Engineer: The target is a DUF6894 domain-containing protein from Brevundimonas: MTCGTAYHPLYRFALFGHHSAFCAEIAAATDDDAYREALRFMGELLKEGDTGRDDGFSYRVTVTAIDGRRICDITSCGANHASRD

The starting binder is a nanobody, numbered sequentially: EVQLVESGGGTVQPGGSLRLSCEVSGTTLKNLVYGWDRQAPGKQRELVATIDSVGITNYADSVKGRFAISRDKDKNTVYLEMNNLKPEDTAVYYCDVRLNLLGILFDPESWGQGTQVTVSS

Computed backbone of the complex, before any changes:
């Protein structure tokens, strides 16, 4: 019998926004795959988050490998002054 | 940071009822899944009930038909109505909140202190 299961390394994803912090450990095949997944999470935060706040928005996504290597740190921020009143 | 304040626990006789409350503050994210866990002395923590951002609920088999989870979006509060309580429901009950993005549940960095429920004659 041949074991065909490939173990993907785990990465710790941390999501930050409006004084909130959430985390999960997520498997990805490579560091680059983990980085691309972080970009997808940032996209969802921007899509589903409250980006129309008067004081603006700021989101951050970080990814660390289980061995402690920092993979990426992605930040977004903005404010909408032009459509106010 | 996310803060969770549980209340409503107490001591009740078998067959009695309790309503737990959890006030959630420190977040404006909208993709949250709220839940209640419990841990009895010497046992593993178990999920009791969840309610997602669109109102879909799930329950552990041991509490189906007796417990009801609900939320008040205006007060950012989650409730657990517990009916027909049994001695095996005795535990510390914890409120939790998780973020659901792309089908992945993200845990907050901290949990509440819990509220004690004791069912005894």
């Amino acid at each position: 019998m041949t074991c065909g299961t490939a173990y993907h390394p785990l990465y710790r994803f941390a999501l930050f926004g409006h004084h909130s912090a959430f985390c999960a450990e997520i498997a990805a095949a490579t560091d680059d795959d983990a980085y691309r997944e972080a970009l997808r999470f940032m996209g969802e935060l921007l899509k589903e988050g409250d980006t129309g706040r008067d004081d603006g928005f700021s989101y951050r996504v970080t990814v660390t490998a289980i061995d402690g290597r920092r993979i990426c740190d992605i930040t977004s921020c903005g404010a909408n002054h032009a459509s106010r009143d | 940071e996310v803060q969770l304040v549980e209340s409503g626990g107490g001591t009740v006789q078998p067959g009695g009822s309790l309503r737990l409350s959890c006030e959630v503050s420190g977040t404006t994210l909208k993709n949250l899944v709220y839940g209640w866990d419990r841990q009895a002395p010497g046992k593993q923590r178990e999920l009791v009930a969840t309610i997602d951002s669109v109102g879909i609920t799930n329950y552990a088999d041991s509490v189906k038909g007796r417990f009801a989870i609900s939320r008040d979006k205006d007060k950012n509060t989650v409730y657990l109505e517990m009916n027909n309580l049994k001695p095996e429901d005795t535990a510390v009950y914890y409120c939790d909140v998780r973020l659901n993005l792309l089908g992945i549940l993200f845990d907050p960095e901290s949990w509440g202190q819990g509220t004690q429920v004791t069912v005894s004659s």

How does it sit?

Analyst: Mostly through CDR3. Binder L101, L102 and I104 gather around F41 on a target helix, while binder F106 lies between that helix and the target's strands. Several binder side chains surround target F22, and binder D107 forms a backbone hydrogen bond with target C23. All structures and outcomes here are computed, not measured.

Engineer: What do L101W and L102Y do to the binder?

Analyst: Predicted affinity falls sharply, and the design has no reliable placement. The leucines cover target R40, F41, E44 and L45. Two large rings may crowd that helix, though neither can be blamed alone.

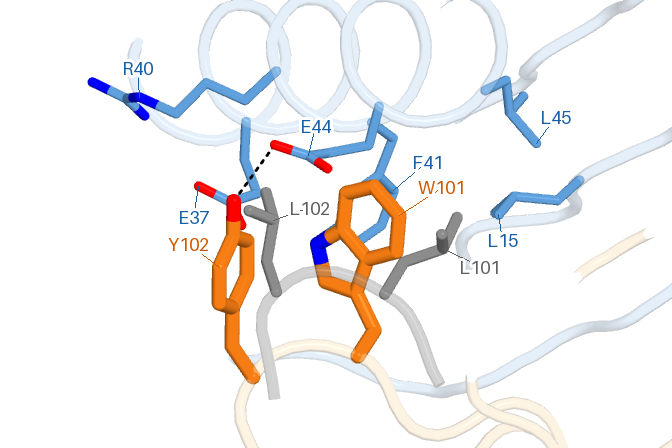
L101W and L102Y near target F41, E44 and L45, with old side chains gray, new ones orange and target residues blue. Each close-up shows one of several predicted models, with close polar atoms joined by dashes; the text goes by what most predictions agree on, which may be fewer bonds.

Engineer: And L101I with P108D?

Analyst: Predicted affinity holds about level, so the starting design remains the current lead. Isoleucine keeps target F41 and L45 and adds E44, as suits a similar hydrophobic side chain. Binder D108 still meets target F22, while hydrogen bonds to target H19 and S20 disappear.

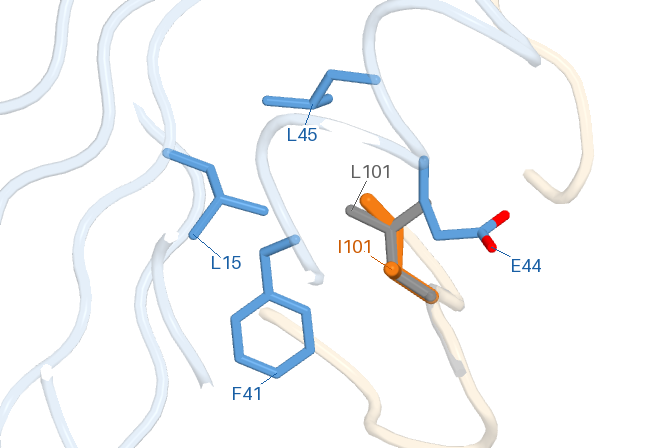
L101I beside target F41, E44 and L45.

Engineer: What about T28V, F106L and D107E?

Analyst: They are expected to hurt badly, leaving the binding position uncertain. Binder T28 only grazes the target and D107 bonds through its backbone, but F106 reaches target L15, F22, C23, A24, I26 and F41. Losing that ring is the likeliest cause.

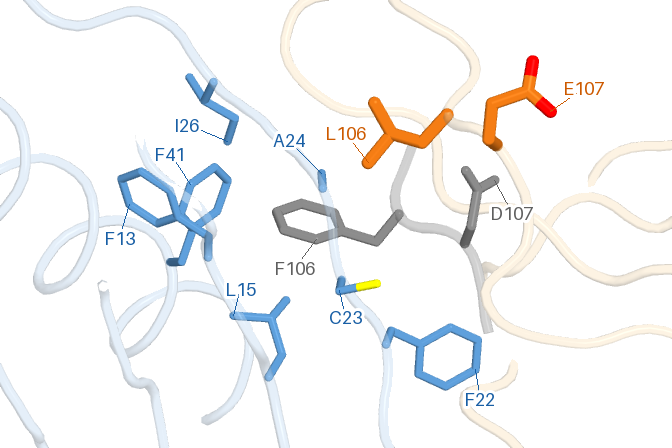
F106L and D107E, laid onto the earlier pose, near target F22, C23 and F41.

Engineer: How do R98Y, L99G and D107G fare?

Analyst: Predicted affinity falls. Binder position 98 stays marginal and G107 keeps the backbone bond to target C23. But G99 gives up most of leucine's contact with target F22, which binder L32 and P108 also leave. Two glycines may loosen the loop as well.

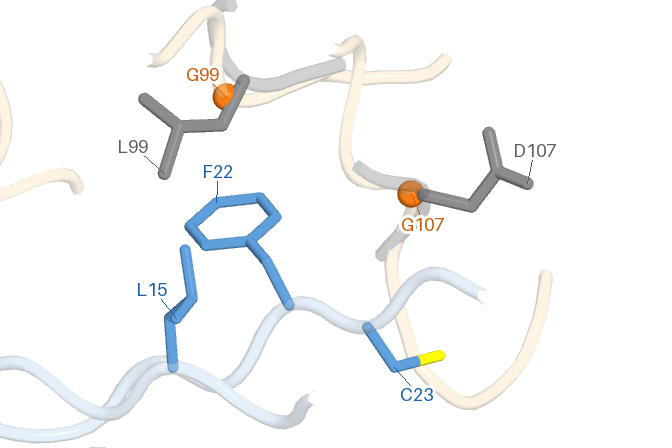
D107G and L99G near target F22 and C23.

Engineer: Suppose the changes are L29Y and I104V?

Analyst: This pair is expected to help, and becomes the current lead. Binder L29 meets only target F22, whereas tyrosine also reaches H18, L45, E48, G49 and Y59. Binder V104 retains target I26 and F41. The ring's wider coverage probably explains the gain, despite a lost hydrogen bond to target S20, though neither change appears alone.

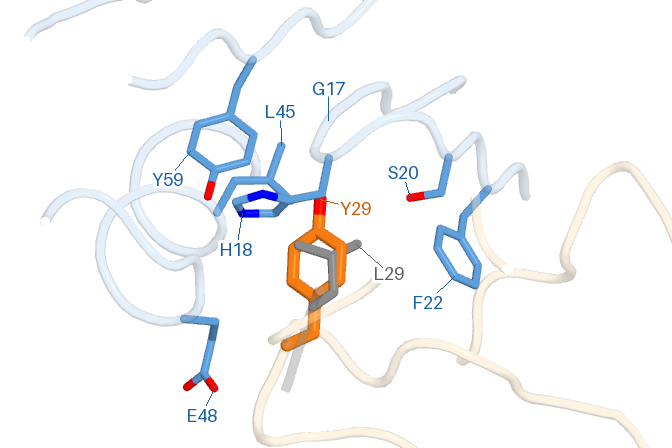
L29Y among target H18, F22, L45, E48 and Y59.

Engineer: From there, L102V and F106W?

Analyst: Predicted affinity drops. The shorter binder V102 loses target R40. Tryptophan keeps phenylalanine's partners and adds target F13 and A14, but binder P108 leaves target F22. Touching more residues need not mean fitting better, and either change could be responsible.

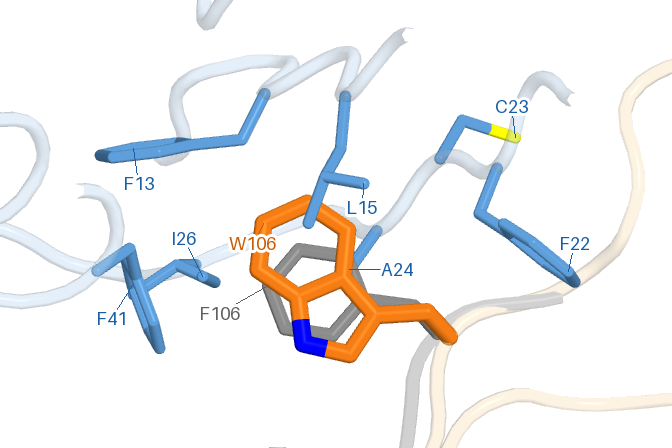
F106W among target F13, L15, F22 and F41.

Engineer: What happens with F106I and D107T?

Analyst: A steep fall in predicted affinity, with no dependable binding arrangement. Isoleucine may fill phenylalanine's space poorly. Both new side chains also branch close to the backbone, which could disturb the bond to target C23.

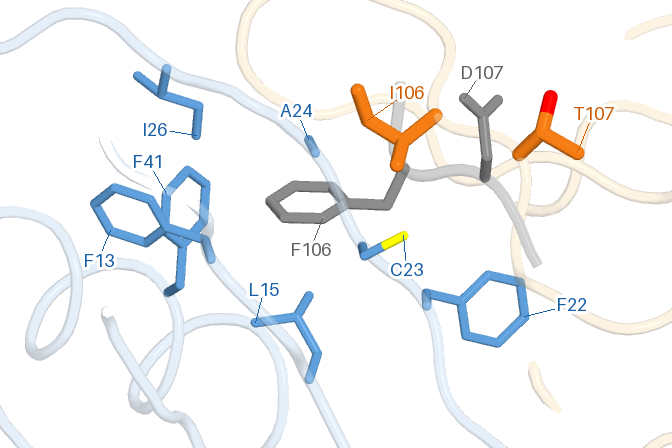
F106I and D107T, laid onto the earlier pose, near target F22, C23 and F41.

Engineer: And D107N with P108A?

Analyst: Predicted affinity rises, making this the current lead, with Y29 and V104 retained. Binder N107 keeps the backbone bond to target C23, A108 still touches target F22, and binder E109 now reaches C23 too. Removing a charge or proline's constraint may let the loop settle, but the contacts say little.

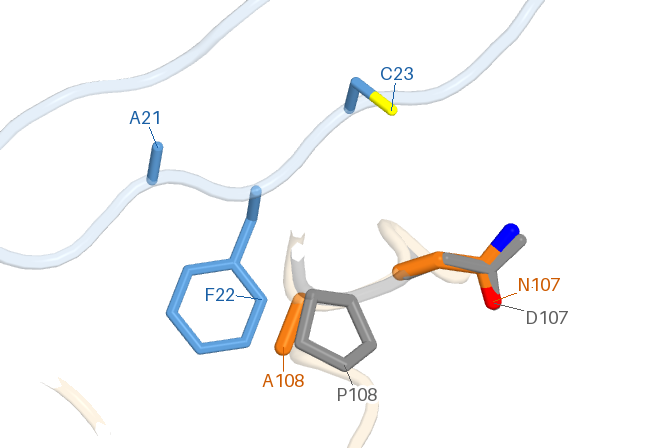
D107N and P108A along target A21, F22 and C23.

Engineer: What do L32V and L101H do?

Analyst: They are expected to hurt considerably. Binder V32 loses leucine's contact with target F22. Histidine keeps target F41, E44 and L45, adding L15 and a hydrogen bond to the F41 backbone, while binder F106 trades target I26 for F13. That bond may not repay burying a polar ring and uncovering part of F22.

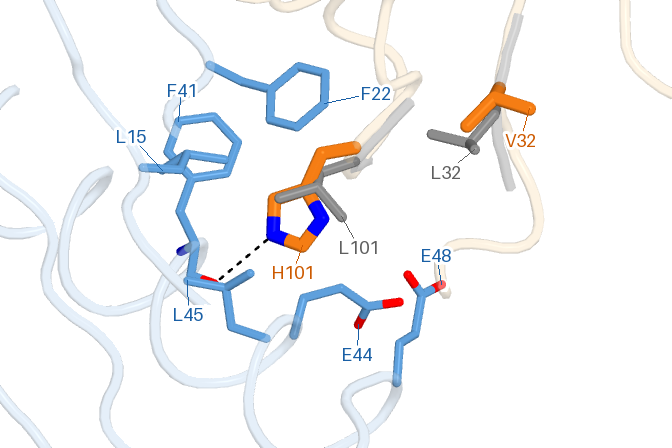
L101H and L32V near target F22, F41 and L45.

Engineer: How about L99I, L105K and F106Y?

Analyst: Predicted affinity plunges, and no trustworthy complex emerges. Binder L99 normally rests against target F22, while L105 only brushes target C23 and A24. Tyrosine's hydroxyl may suit the hydrophobic site of F106 poorly, but the altered branching at 99 or the new charge could also matter.

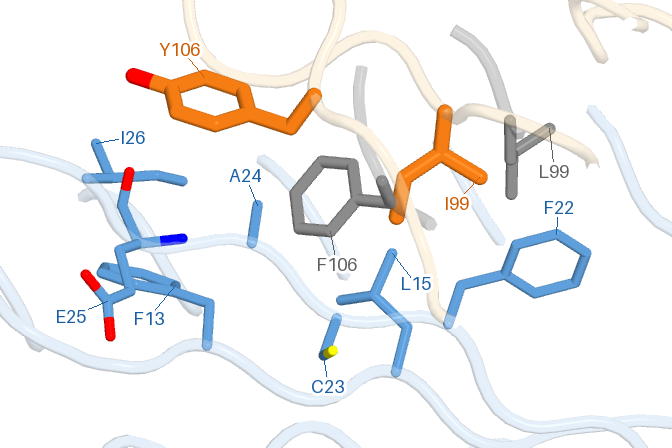
F106Y and L99I, laid onto the earlier pose, near target L15, F22 and I26.

Engineer: What follows from V104A and L105M?

Analyst: The pair is expected to hurt. Binder A104 keeps target F41 but loses I26, while methionine skims target C23 and A24 as leucine does. Alanine is probably too short to bridge helix and strand.

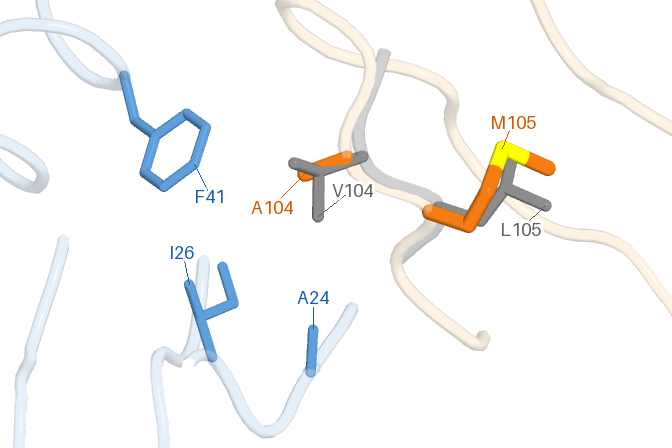
V104A and L105M beside target A24, I26 and F41.

Engineer: And L99F together with F106M?

Analyst: Predicted affinity falls a long way. Binder F99 extends beyond target F22 to L15 and L45, M106 swaps target I26 for F13, and binder V2 loses F22. A ring at 99 apparently cannot make up for a flexible chain at 106, and may itself crowd the site.

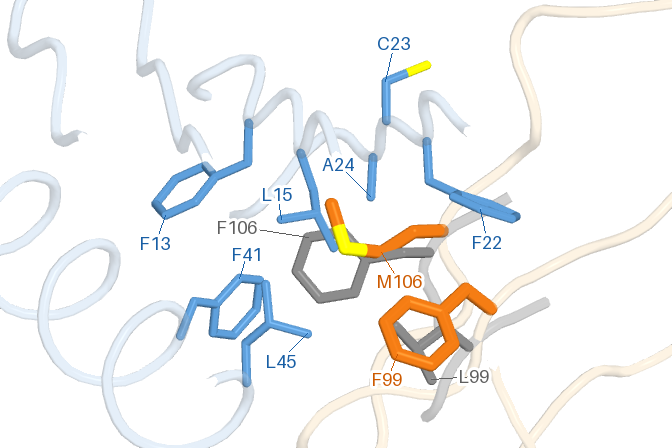
F106M and L99F among target L15, F22, F41 and L45.

Engineer: What about A108P and E109Q?

Analyst: These are expected to hurt. Proline touches target F22 as alanine does. Binder Q109 keeps the backbone bond to target A21, but loses contact with C23 and the salt bridge that E109 makes with target R12 in the current lead. The missing charge is a plausible cause, though proline's return may contribute.

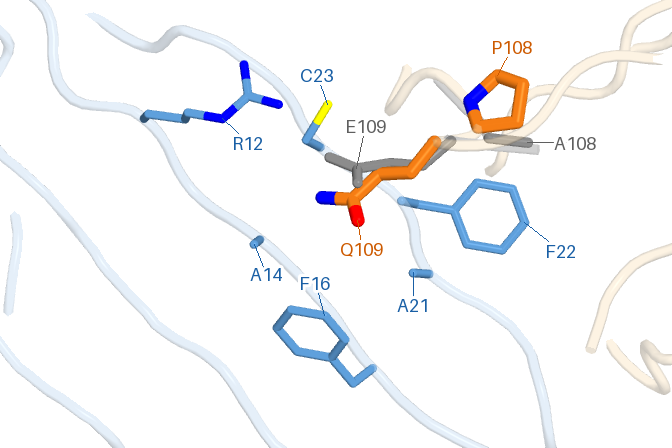
E109Q and A108P near target R12, A21, F22 and C23.

Engineer: How does a design with T28N and V104Y compare?

Analyst: Predicted affinity is essentially unchanged, so the current lead stays. Binder position 28 remains peripheral, and Y104 meets target I26 and F41 just as valine does. There seems to be room for a ring, without evident benefit.

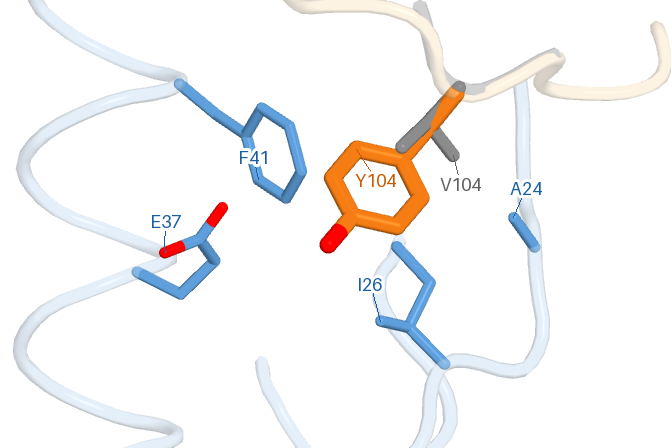
V104Y beside target I26 and F41.

Engineer: What do N31S, R98S and N100D bring?

Analyst: Predicted affinity rises, and all three join the current lead. Binder S31 keeps the backbone hydrogen bond to target E48 and adds another, plausibly through its hydroxyl. Binder Y29 gains a hydrogen bond to target H19. Binder position 98 still only grazes target F22, and 100 has no consistent partner. The new bonds may explain the gain, but no change is isolated.

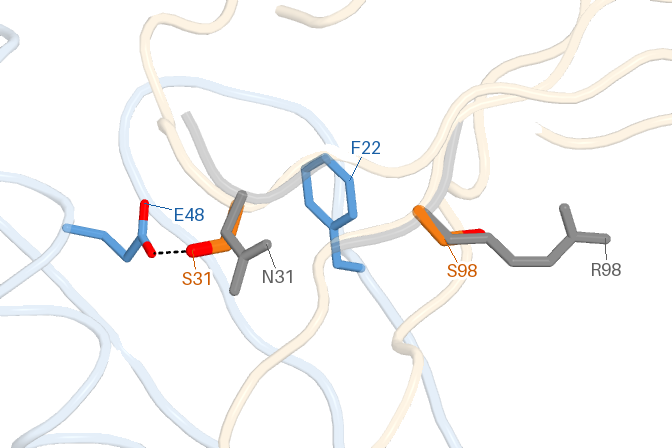
N31S and R98S near target E48 and F22.

Engineer: And G26R with L101D?

Analyst: They are expected to hurt severely, and the binder finds no convincing position. Binder G26 lightly touches target H18 and H19, where arginine may fit awkwardly. Aspartate at 101 removes hydrophobic cover from target F41 and L45 and puts negative charge near E44 and E48, which probably repel it.

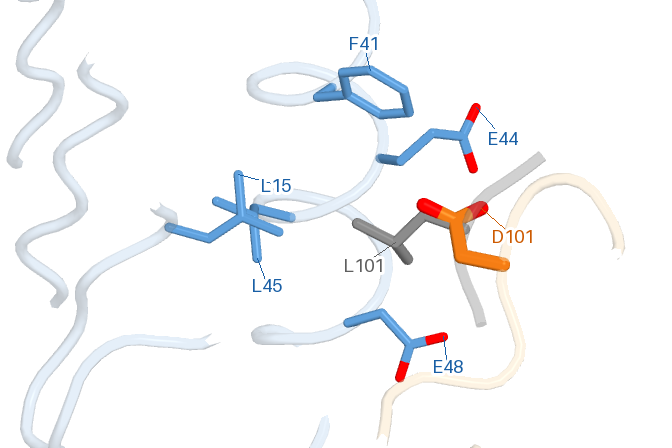
L101D, laid onto the earlier pose, near target F41, E44, L45 and E48.

Engineer: Which design is best overall?

Analyst: The one carrying L29Y, N31S, R98S, N100D, I104V, D107N and P108A. Its predicted affinity is far above the starting design's, and its modelled interface is confident.

Its sequence is: EVQLVESGGGTVQPGGSLRLSCEVSGTTYKSLVYGWDRQAPGKQRELVATIDSVGITNYADSVKGRFAISRDKDKNTVYLEMNNLKPEDTAVYYCDVSLDLLGVLFNAESWGQGTQVTVSS

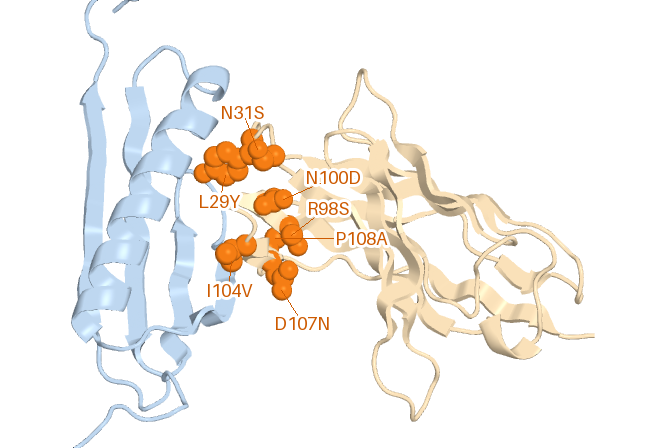
The final complex, with the target pale blue, the binder pale orange and side chains that differ from the start as orange spheres.

Engineer: So what does this target want from a binder?

Analyst: The predictions favor hydrophobic cover over target F22 and F41, edged with polar bonds. Phenylalanine at binder 106 looks central: every design replacing it does worse, though always alongside other changes. Leucines at binder 32 and 99 flank target F22, and those at 101 and 102 cover the helix, with isoleucine apparently tolerated at 101. Position 104 accepts valine, isoleucine or tyrosine, all long enough to reach target I26.

Around that core, the predictions favor binder Y29 spanning target F22 and the helix, S31 bonding to target E48, and E109 pairing with target R12. Binder N107 and A108 suit the stretch whose backbone bonds to target C23.

Since the changes come in groups, the cautions are inferences: avoid polar or acidic side chains at binder 101, large rings at both 101 and 102, shortening the side chains at 32, 99, 102 or the valine at 104, and removing the charge at 109.